# Designing a minibinder against endonuclease III

The target was endonuclease III from Pseudomonadota.

Target sequence: MLEQHNGEVPEDRAALEALPGVGRKTANVVLNTAFGWPTIAVDTHIFRVCNRTQFAPGKNVEQVEEKLLKVVPAEFKVDCHHWLILHGRYTCIARKPRCGSCIIEDLCEYKEKVDI

Starting minibinder sequence: QSEEEREFRKLRILLLLALAHLQRFAEASGDPDSAEEARAFIRFLRRRLSREPSRPTREELTRALRRLVRSARRFLRRMFRRDPRAFERILAA

Here is the predicted structure of the unmutated complex.
């Protein structure tokens, strides 16, 4: 596929899924992160990160989403959703968040930071 | 803190989260040369962020974020071209 596309990644889900080792989830992540296609919802990772950091605090996922839409410039909303999910999954985890290696630790307003 | 300072904090958080995202995929690439190239790019971006004036305008921060995201997307497309499975490893974990 890349050879038939001048070595460029195609901006098309079906074409991405035709690549060896690329499933629907990977194709969607590529389209979202590399090409800026929109994402849809606040999950538990985004909820936790936004409330701990005070980036976009809310009492429920709807409130968090509303604040995210206001603070994140439109052109970065898709990317930001991905950034927040993975940050919550791998760094700002629910139990014993990894604040010692957190790239935004000095900007984070969480009261219960660990290993800093 | 003024409203402007709170907006600057949030824009800096966005930029640093973008860098962390790039670093995560770079570390998962599995190719030593590609991983080192990605780390060098990330060091360049971090150095640029720390060398910005301490009080840039909102417009200047947005422009910097736009440049970094564009560069990050270009890098991510290049990394995916070399190792599509790096994306799957990150998503599966």
């Amino acid at each position: 596929m890349l050879e038939q596309h001048n070595g460029e990644v195609p901006e098309d889900r079906a074409a991405l899924e035709a690549l060896p080792g690329v499933g629907r989830k990977t194709a969607n992540v590529v389209l979202n992160t590399a090409f800026g296609w929109p994402t849809i919802a606040v999950d538990t990772h985004i909820f936790r990160v936004c409330n701990r950091t005070q980036f976009a605090p809310g009492k429920n996922v709807e409130q968090v989403e509303e604040k995210l839409l206001k603070v994140v410039p439109a052109e970065f909303k898709v990317d930001c959703h991905h950034w927040l999910i993975l940050h919550g999954r791998y760094t700002c985890i629910a139990r014993k968040p990894r604040c010692g290696s957190c790239i935004i630790e000095d900007l984070c307003e969480y009261k219960e930071k660990v290993d800093i | 803190q003024s409203e402007e300072e709170r907006e600057f904090r949030k824009l800096r958080i966005l930029l640093l989260l973008a860098l962390a995202h790039l670093q995560r995929f770079a570390e998962a690439s599995g190719d030593p040369d590609s991983a080192e190239e990605a780390r060098a790019f990330i060091r360049f971006l971090r150095r640029r962020l720390s060398r910005e004036p301490s009080r840039p305008t909102r417009e200047e921060l947005t422009r910097a974020l736009r440049r970094l995201v564009r560069s990050a997307r270009r890098f991510l497309r290049r990394m995916f071209r070399r190792d599509p499975r790096a994306f799957e490893r990150i998503l599966a974990a």

The structures and all effects on binding described here were computed predictions, not measurements.

## The surface around target Trp83

The first mutant was H21S + R24M, in binder helix 1, where His21 had rested against target Trp83 and Arg24 against target Leu86 and Tyr90. The pair was expected to enhance affinity greatly, and it became the reference, the best design so far and the basis for further changes. Ser21 only grazed target His82, Trp83 and Leu86, while Met24 kept the arginine's partners. A smaller residue at 21 may have relieved crowding, and uncharged methionine may have suited the largely nonpolar patch, but their contributions could not be separated.

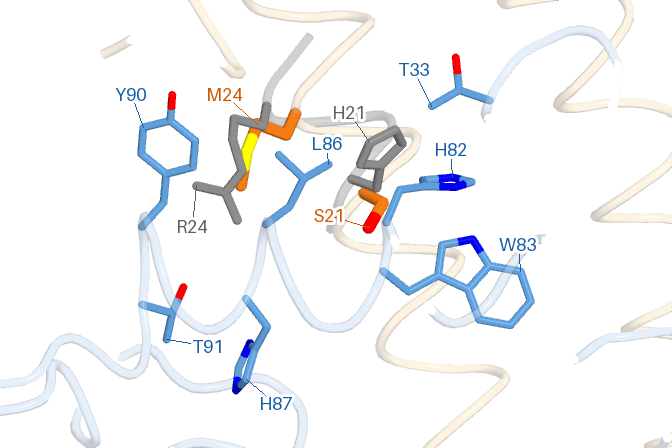
H21S + R24M near target Trp83, Leu86 and Tyr90, with old side chains in gray, new ones in orange and target residues in blue. Dashes in these pictures mark polar contacts in a single prediction; the description keeps to bonds found in a majority of the models.

L65V shortened a leucine in binder helix 3 that lay against target Phe76 and Trp83. A large reduction in affinity was expected, and the reference was kept. Val65 touched only Phe76, and nearby binder Thr62 lost its contact with that ring. Valine, which is shorter and branches close to the backbone, probably fitted this aromatic surface less well.

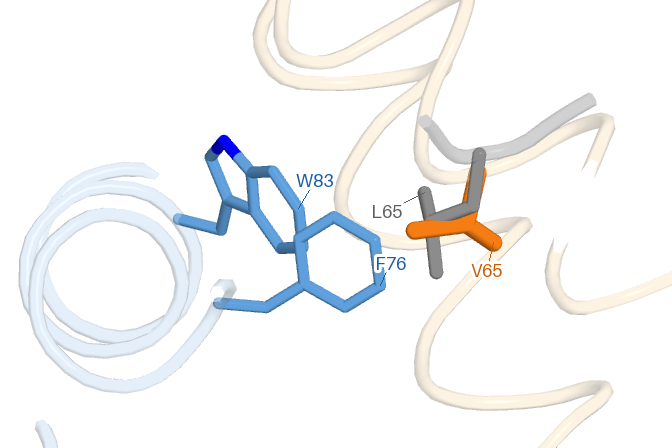
L65V beside target Phe76 and Trp83.

## Binder helix 1 and target Ile103 and Ile104

A20E replaced a helix 1 alanine that touched target Ile103. This change was expected to enhance affinity and was carried into the reference. Glu20 preserved the Ile103 contact and added hydrogen bonds to target His87 and Thr91. Its length apparently let the carboxylate reach polar partners while the rest of the side chain stayed against the isoleucine.

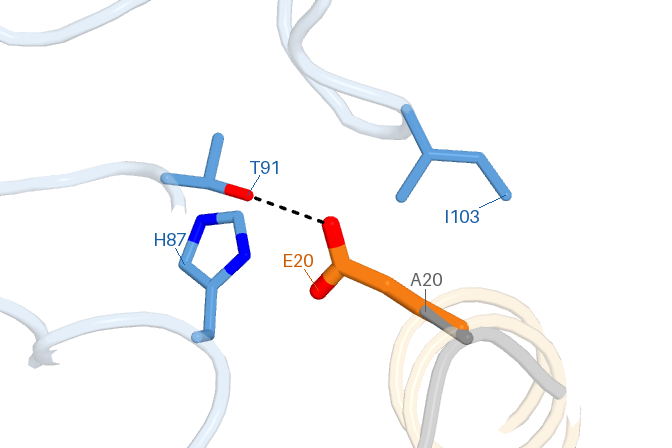
A20E with target His87, Thr91 and Ile103.

L17K + E20D altered that glutamate together with binder Leu17, which sat against target His87 and Ile104. The mutant was expected to reduce affinity sharply and was discarded. No reliable binding arrangement emerged, so its contacts could not be read. Lysine may have put a charge where a nonpolar group was needed, or aspartate may have been too short for the hydrogen bonds.

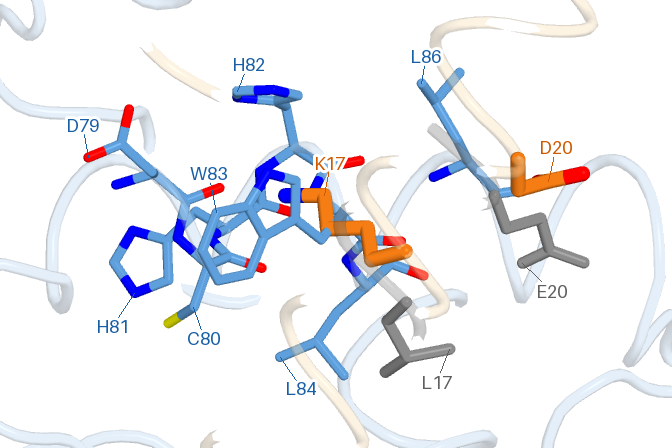
L17K + E20D overlaid on the reference pose, near target His82, Trp83, Leu84 and Leu86.

In L16V, the original helix 1 leucine had leaned on target Ile103 and Ile104. Affinity was expected to fall, so leucine stayed. Val16 still touched both isoleucines, and the contacts alone did not explain the loss. Valine's shorter reach or weaker preference for helices might have been responsible.

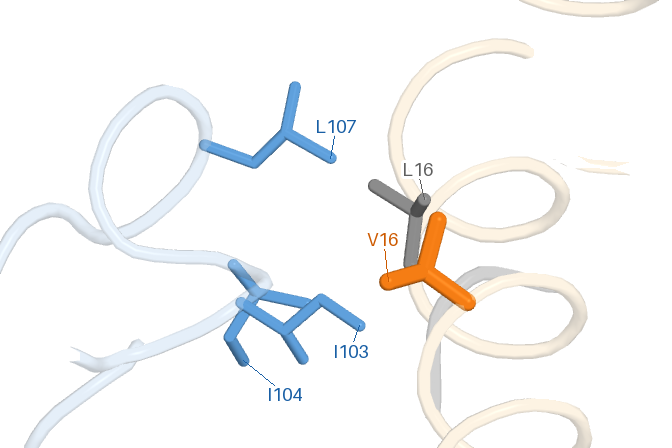
L16V next to target Ile103, Ile104 and Leu107.

## Across the helices and the loop

A18R + I90R introduced arginines into binder helices 1 and 4. Ala18 had touched target Trp83, while Ile90 had contacted target Leu86 and Tyr90 and made a backbone hydrogen bond to the latter. With a large reduction in affinity expected, neither change was kept. Arg18 remained against Trp83, and Arg90 held Tyr90 and added a backbone hydrogen bond to target Arg89, but lost Leu86. Crowding at 18 or the loss of nonpolar packing at 90 could have outweighed the added bond.

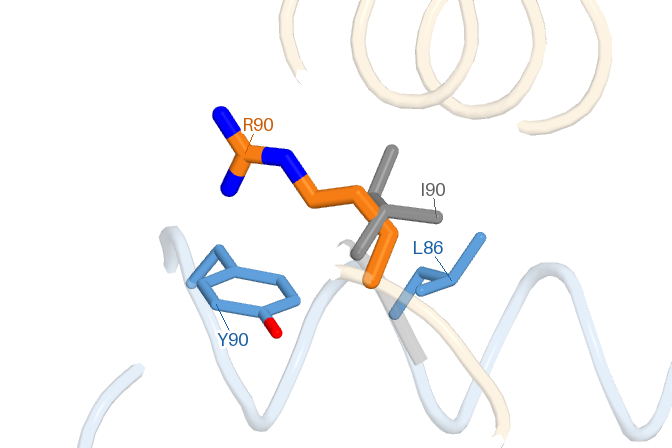
I90R with target Leu86 and Tyr90.

L11I + L16H combined changes in helix 1, where Leu11 had just brushed target Pro73 and Leu16 had covered target Ile103 and Ile104. Expected affinity was essentially unchanged, and the reference stood. Ile11 lightly touched target Phe76, His16 kept both isoleucine contacts, and binder Arg12 gained a salt bridge to target Asp106. Set beside L16V, this suggested that size or shape mattered more at 16 than a strictly nonpolar character, although the accompanying differences might have masked a cost.

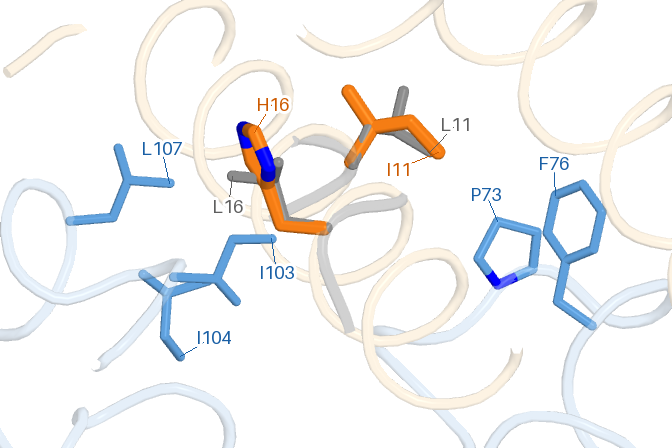
L11I + L16H among target Pro73, Phe76, Ile103 and Ile104.

R77W + L91V involved binder helices 3 and 4. Arg77 had lain against target Ala34 and Phe35, hydrogen bonding to the Ala34 backbone; Leu91 had contacted target Val29 and Leu86, with a backbone hydrogen bond to target Arg89. The combination was expected to reduce affinity and was set aside. Trp77 found no lasting partner, and Val91 retained only the backbone bond. Either the lost anchor at 77 or the lost packing at 91 could have accounted for the decline.

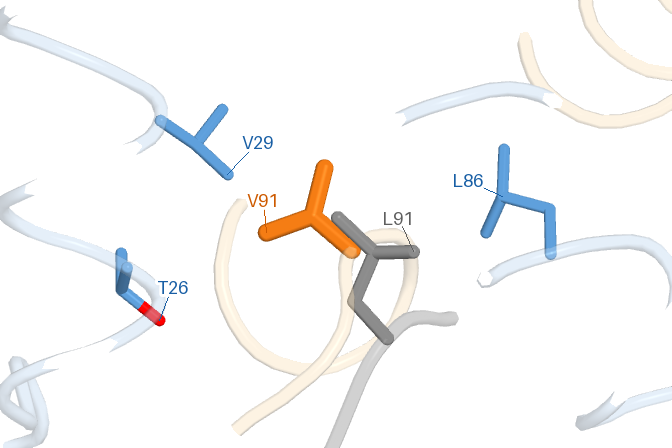
L91V near target Thr26, Val29 and Leu86, with the earlier binder overlaid on the new pose.

P53R replaced a proline in a binder loop that had no stable contact with the target. It was expected to leave affinity about the same and was not adopted. Arg53 also made no lasting contact, which probably explained why so different a side chain mattered so little.

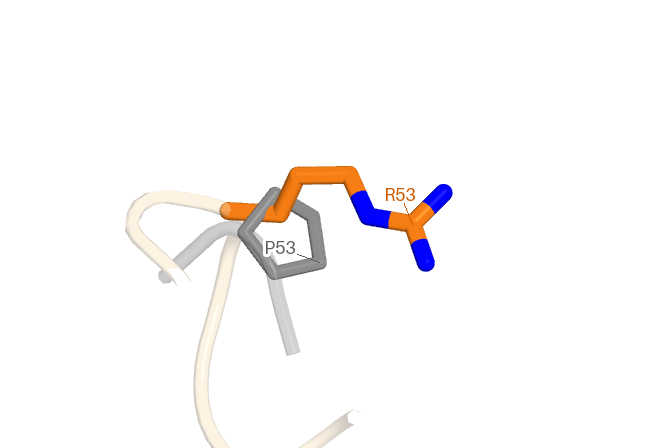
P53R, with the earlier binder overlaid on the new pose and no target residue close enough to be drawn.

## Contacts around target Leu86 and His87

F25V exchanged an aromatic residue in binder helix 1 that rested on target Leu86. A steep drop in affinity was expected, so Phe25 remained. Val25 no longer engaged the target, and more distant contacts also disappeared, including that of binder Phe80 with target Val22. The large ring seemed to span a gap that valine could not, perhaps helping to seat the whole binder.

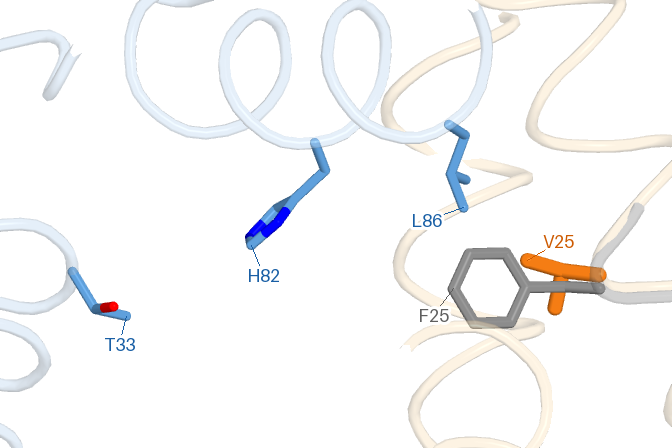
F25V with target Thr33, His82 and Leu86.

Both changes in P84V + L91R lay in binder helix 4. Pro84 had touched target Met1, and Leu91 had met target Val29 and Leu86 while bonding to target Arg89 through the backbone. This mutant was expected to reduce affinity greatly and was dropped. Neither new residue held a stable contact with the target. A charged side chain was plausibly a poor match for the nonpolar site at 91, though removing the proline could also have disturbed the helix.

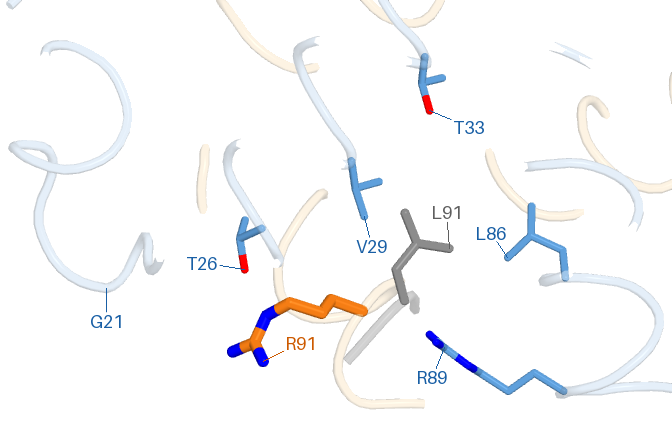
L91R near target Val29, Leu86 and Arg89.

L17I + R46N changed binder Leu17, which contacted target His87 and Ile104, and Arg46 in binder helix 2, which only skimmed target Ile103. Here the expected effect was a large reduction in affinity, and the reference was retained. Ile17 kept Ile104 but traded His87 for target Trp83 and Leu84, while Asn46 made no lasting contact. Because Arg46 had been peripheral, the altered branching at 17 was the likelier cause, although it was not tested alone.

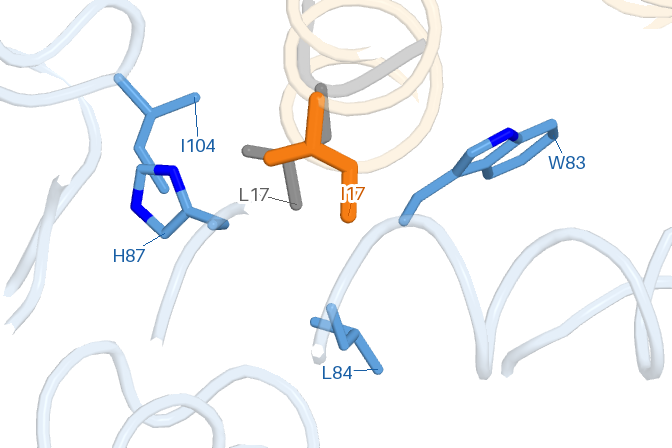
L17I among target Trp83, Leu84, His87 and Ile104.

L91F placed an aromatic ring where the helix 4 leucine had touched target Val29 and Leu86 and made its backbone bond to target Arg89. The mutant was expected to enhance affinity and became the new reference. Phe91 kept both nonpolar partners and reached target Ile85, while its backbone hydrogen bond shifted to target Lys25. The ring probably filled the site more completely, a reading consistent with the packing lost by valine and arginine here.

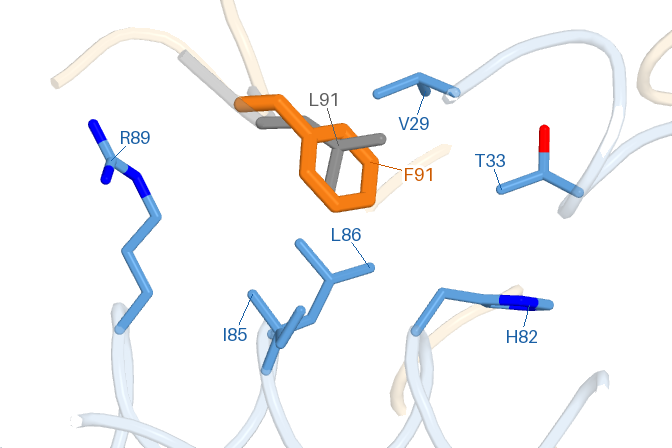
L91F with target Val29, Ile85, Leu86 and Arg89.

## Target Phe76, Trp83 and the periphery

L14M + S21Q lengthened side chains in binder helix 1. Leu14 had nestled against target Phe55, Val72 and Trp83, and Ser21 against Trp83. Affinity was expected to be reduced, and neither change was carried forward. Met14 added target Pro73 and Cys80, and Gln21 added target Leu86, but binder Phe25, Ile90 and Phe91 lost their contacts with target Thr33, Tyr90 and Ile85, respectively. The longer side chains may have nudged the binder out of position, so that local gains cost packing elsewhere.

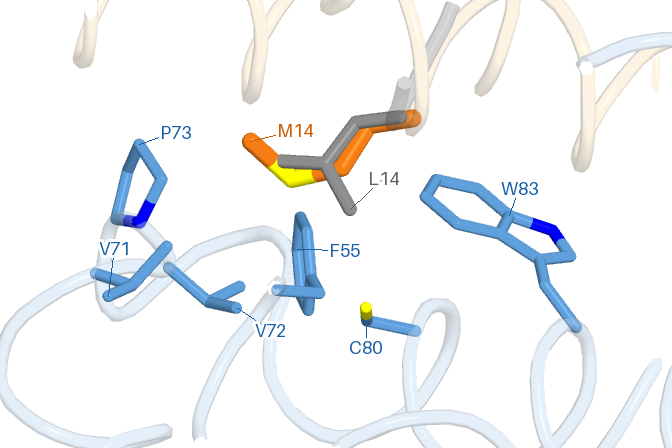
L14M among target Phe55, Val72, Pro73, Cys80 and Trp83.

L65V was then made in the current reference, where binder Leu65 still lay against target Phe76 and Trp83. It was again expected to reduce affinity greatly, and leucine was kept. This time Val65 touched both rings, so losing Trp83 could not be the general explanation. Binder Ile90 lost its packing against target Leu86 and Tyr90, suggesting that a poorer fit at 65 affected how the wider interface settled.

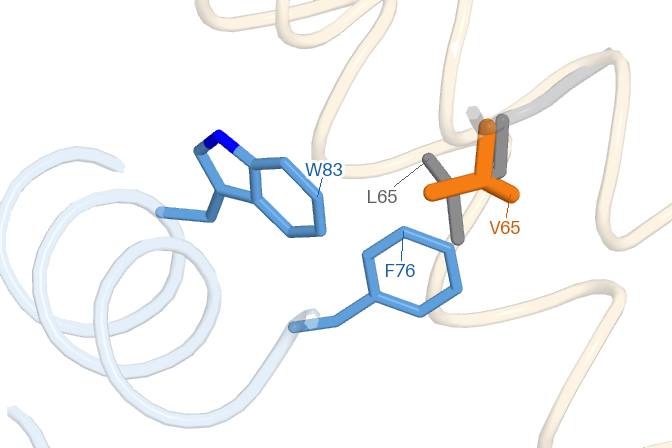
L65V with target Phe76 and Trp83.

E4D shortened a glutamate near the start of binder helix 1 that had no regular partner on the target. No appreciable change in affinity was expected, and the reference stayed as it was. Asp4 likewise made no stable contact, as suited a conservative change outside the interface.

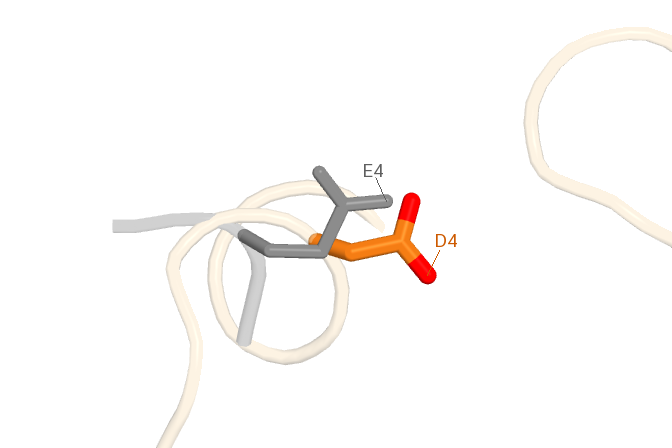
E4D, with no target residue near enough to be shown.

R66V + R73A removed arginines from binder helix 3. Arg66 had formed a salt bridge with target Glu75 and touched target Phe76; Arg73 had formed one with target Asp79 and touched target Ala34 and Phe35. The pair was expected to reduce affinity and was not retained. Val66 kept Phe76 and Ala73 contacted target Asp79 and Trp83, but both salt bridges were gone. Binder Arg70 took up Glu75, apparently without making up for the lost charge pairing and packing.

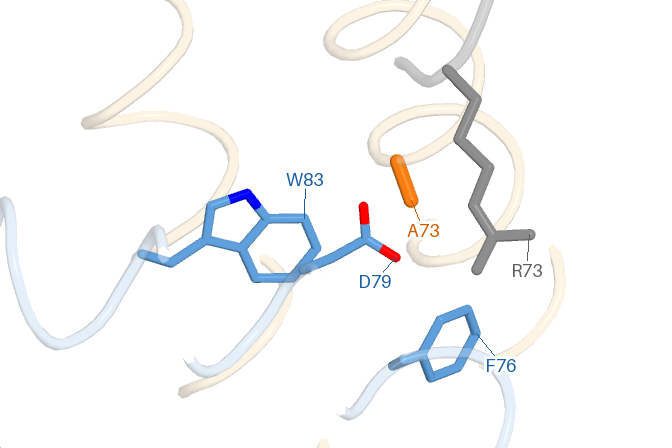
R73A near target Phe76, Asp79 and Trp83, with the earlier binder overlaid on the new pose.

## What the target favored

The best design overall carried A20E + H21S + R24M + L91F. It had a confidently predicted interface and was expected to enhance affinity greatly over the starting design.

Final sequence: QSEEEREFRKLRILLLLALESLQMFAEASGDPDSAEEARAFIRFLRRRLSREPSRPTREELTRALRRLVRSARRFLRRMFRRDPRAFERIFAA

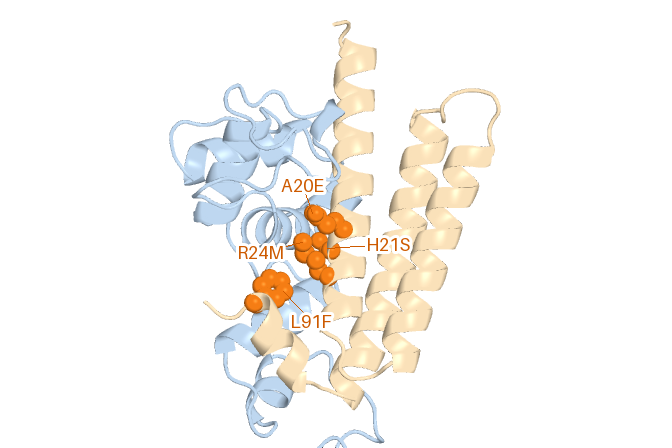
The whole final complex, with the target in pale blue, the binder in pale orange and side chains that differ from the start as orange spheres.

The predictions favored well-fitted nonpolar side chains at the heart of the interface. Single changes supported binder Leu65 against target Phe76 and Trp83, Phe25 against target Leu86, Phe91 against target Val29, Ile85 and Leu86, and leucine over valine at 16, beside target Ile103 and Ile104. Paired changes gave less certain support to binder Leu14, Leu17 and Ile90, small residues at 18 and 21, and uncharged Met24. Binder Ile13 and Phe80 also made broad contacts but were never varied.

Polar residues were favored where they reached a partner, most clearly binder Glu20 with target His87 and Thr91. Paired changes also argued for keeping binder Arg66 and Arg73 opposite target Glu75 and Asp79, and Arg77 at the target Ala34 backbone. Binder positions 4 and 53 tolerated the changes tried. The predictions advised against shrinking leucine or phenylalanine to valine at the interface and, more tentatively, against adding bulk beside target Trp83 or positive charge at binder positions 17, 90 and 91.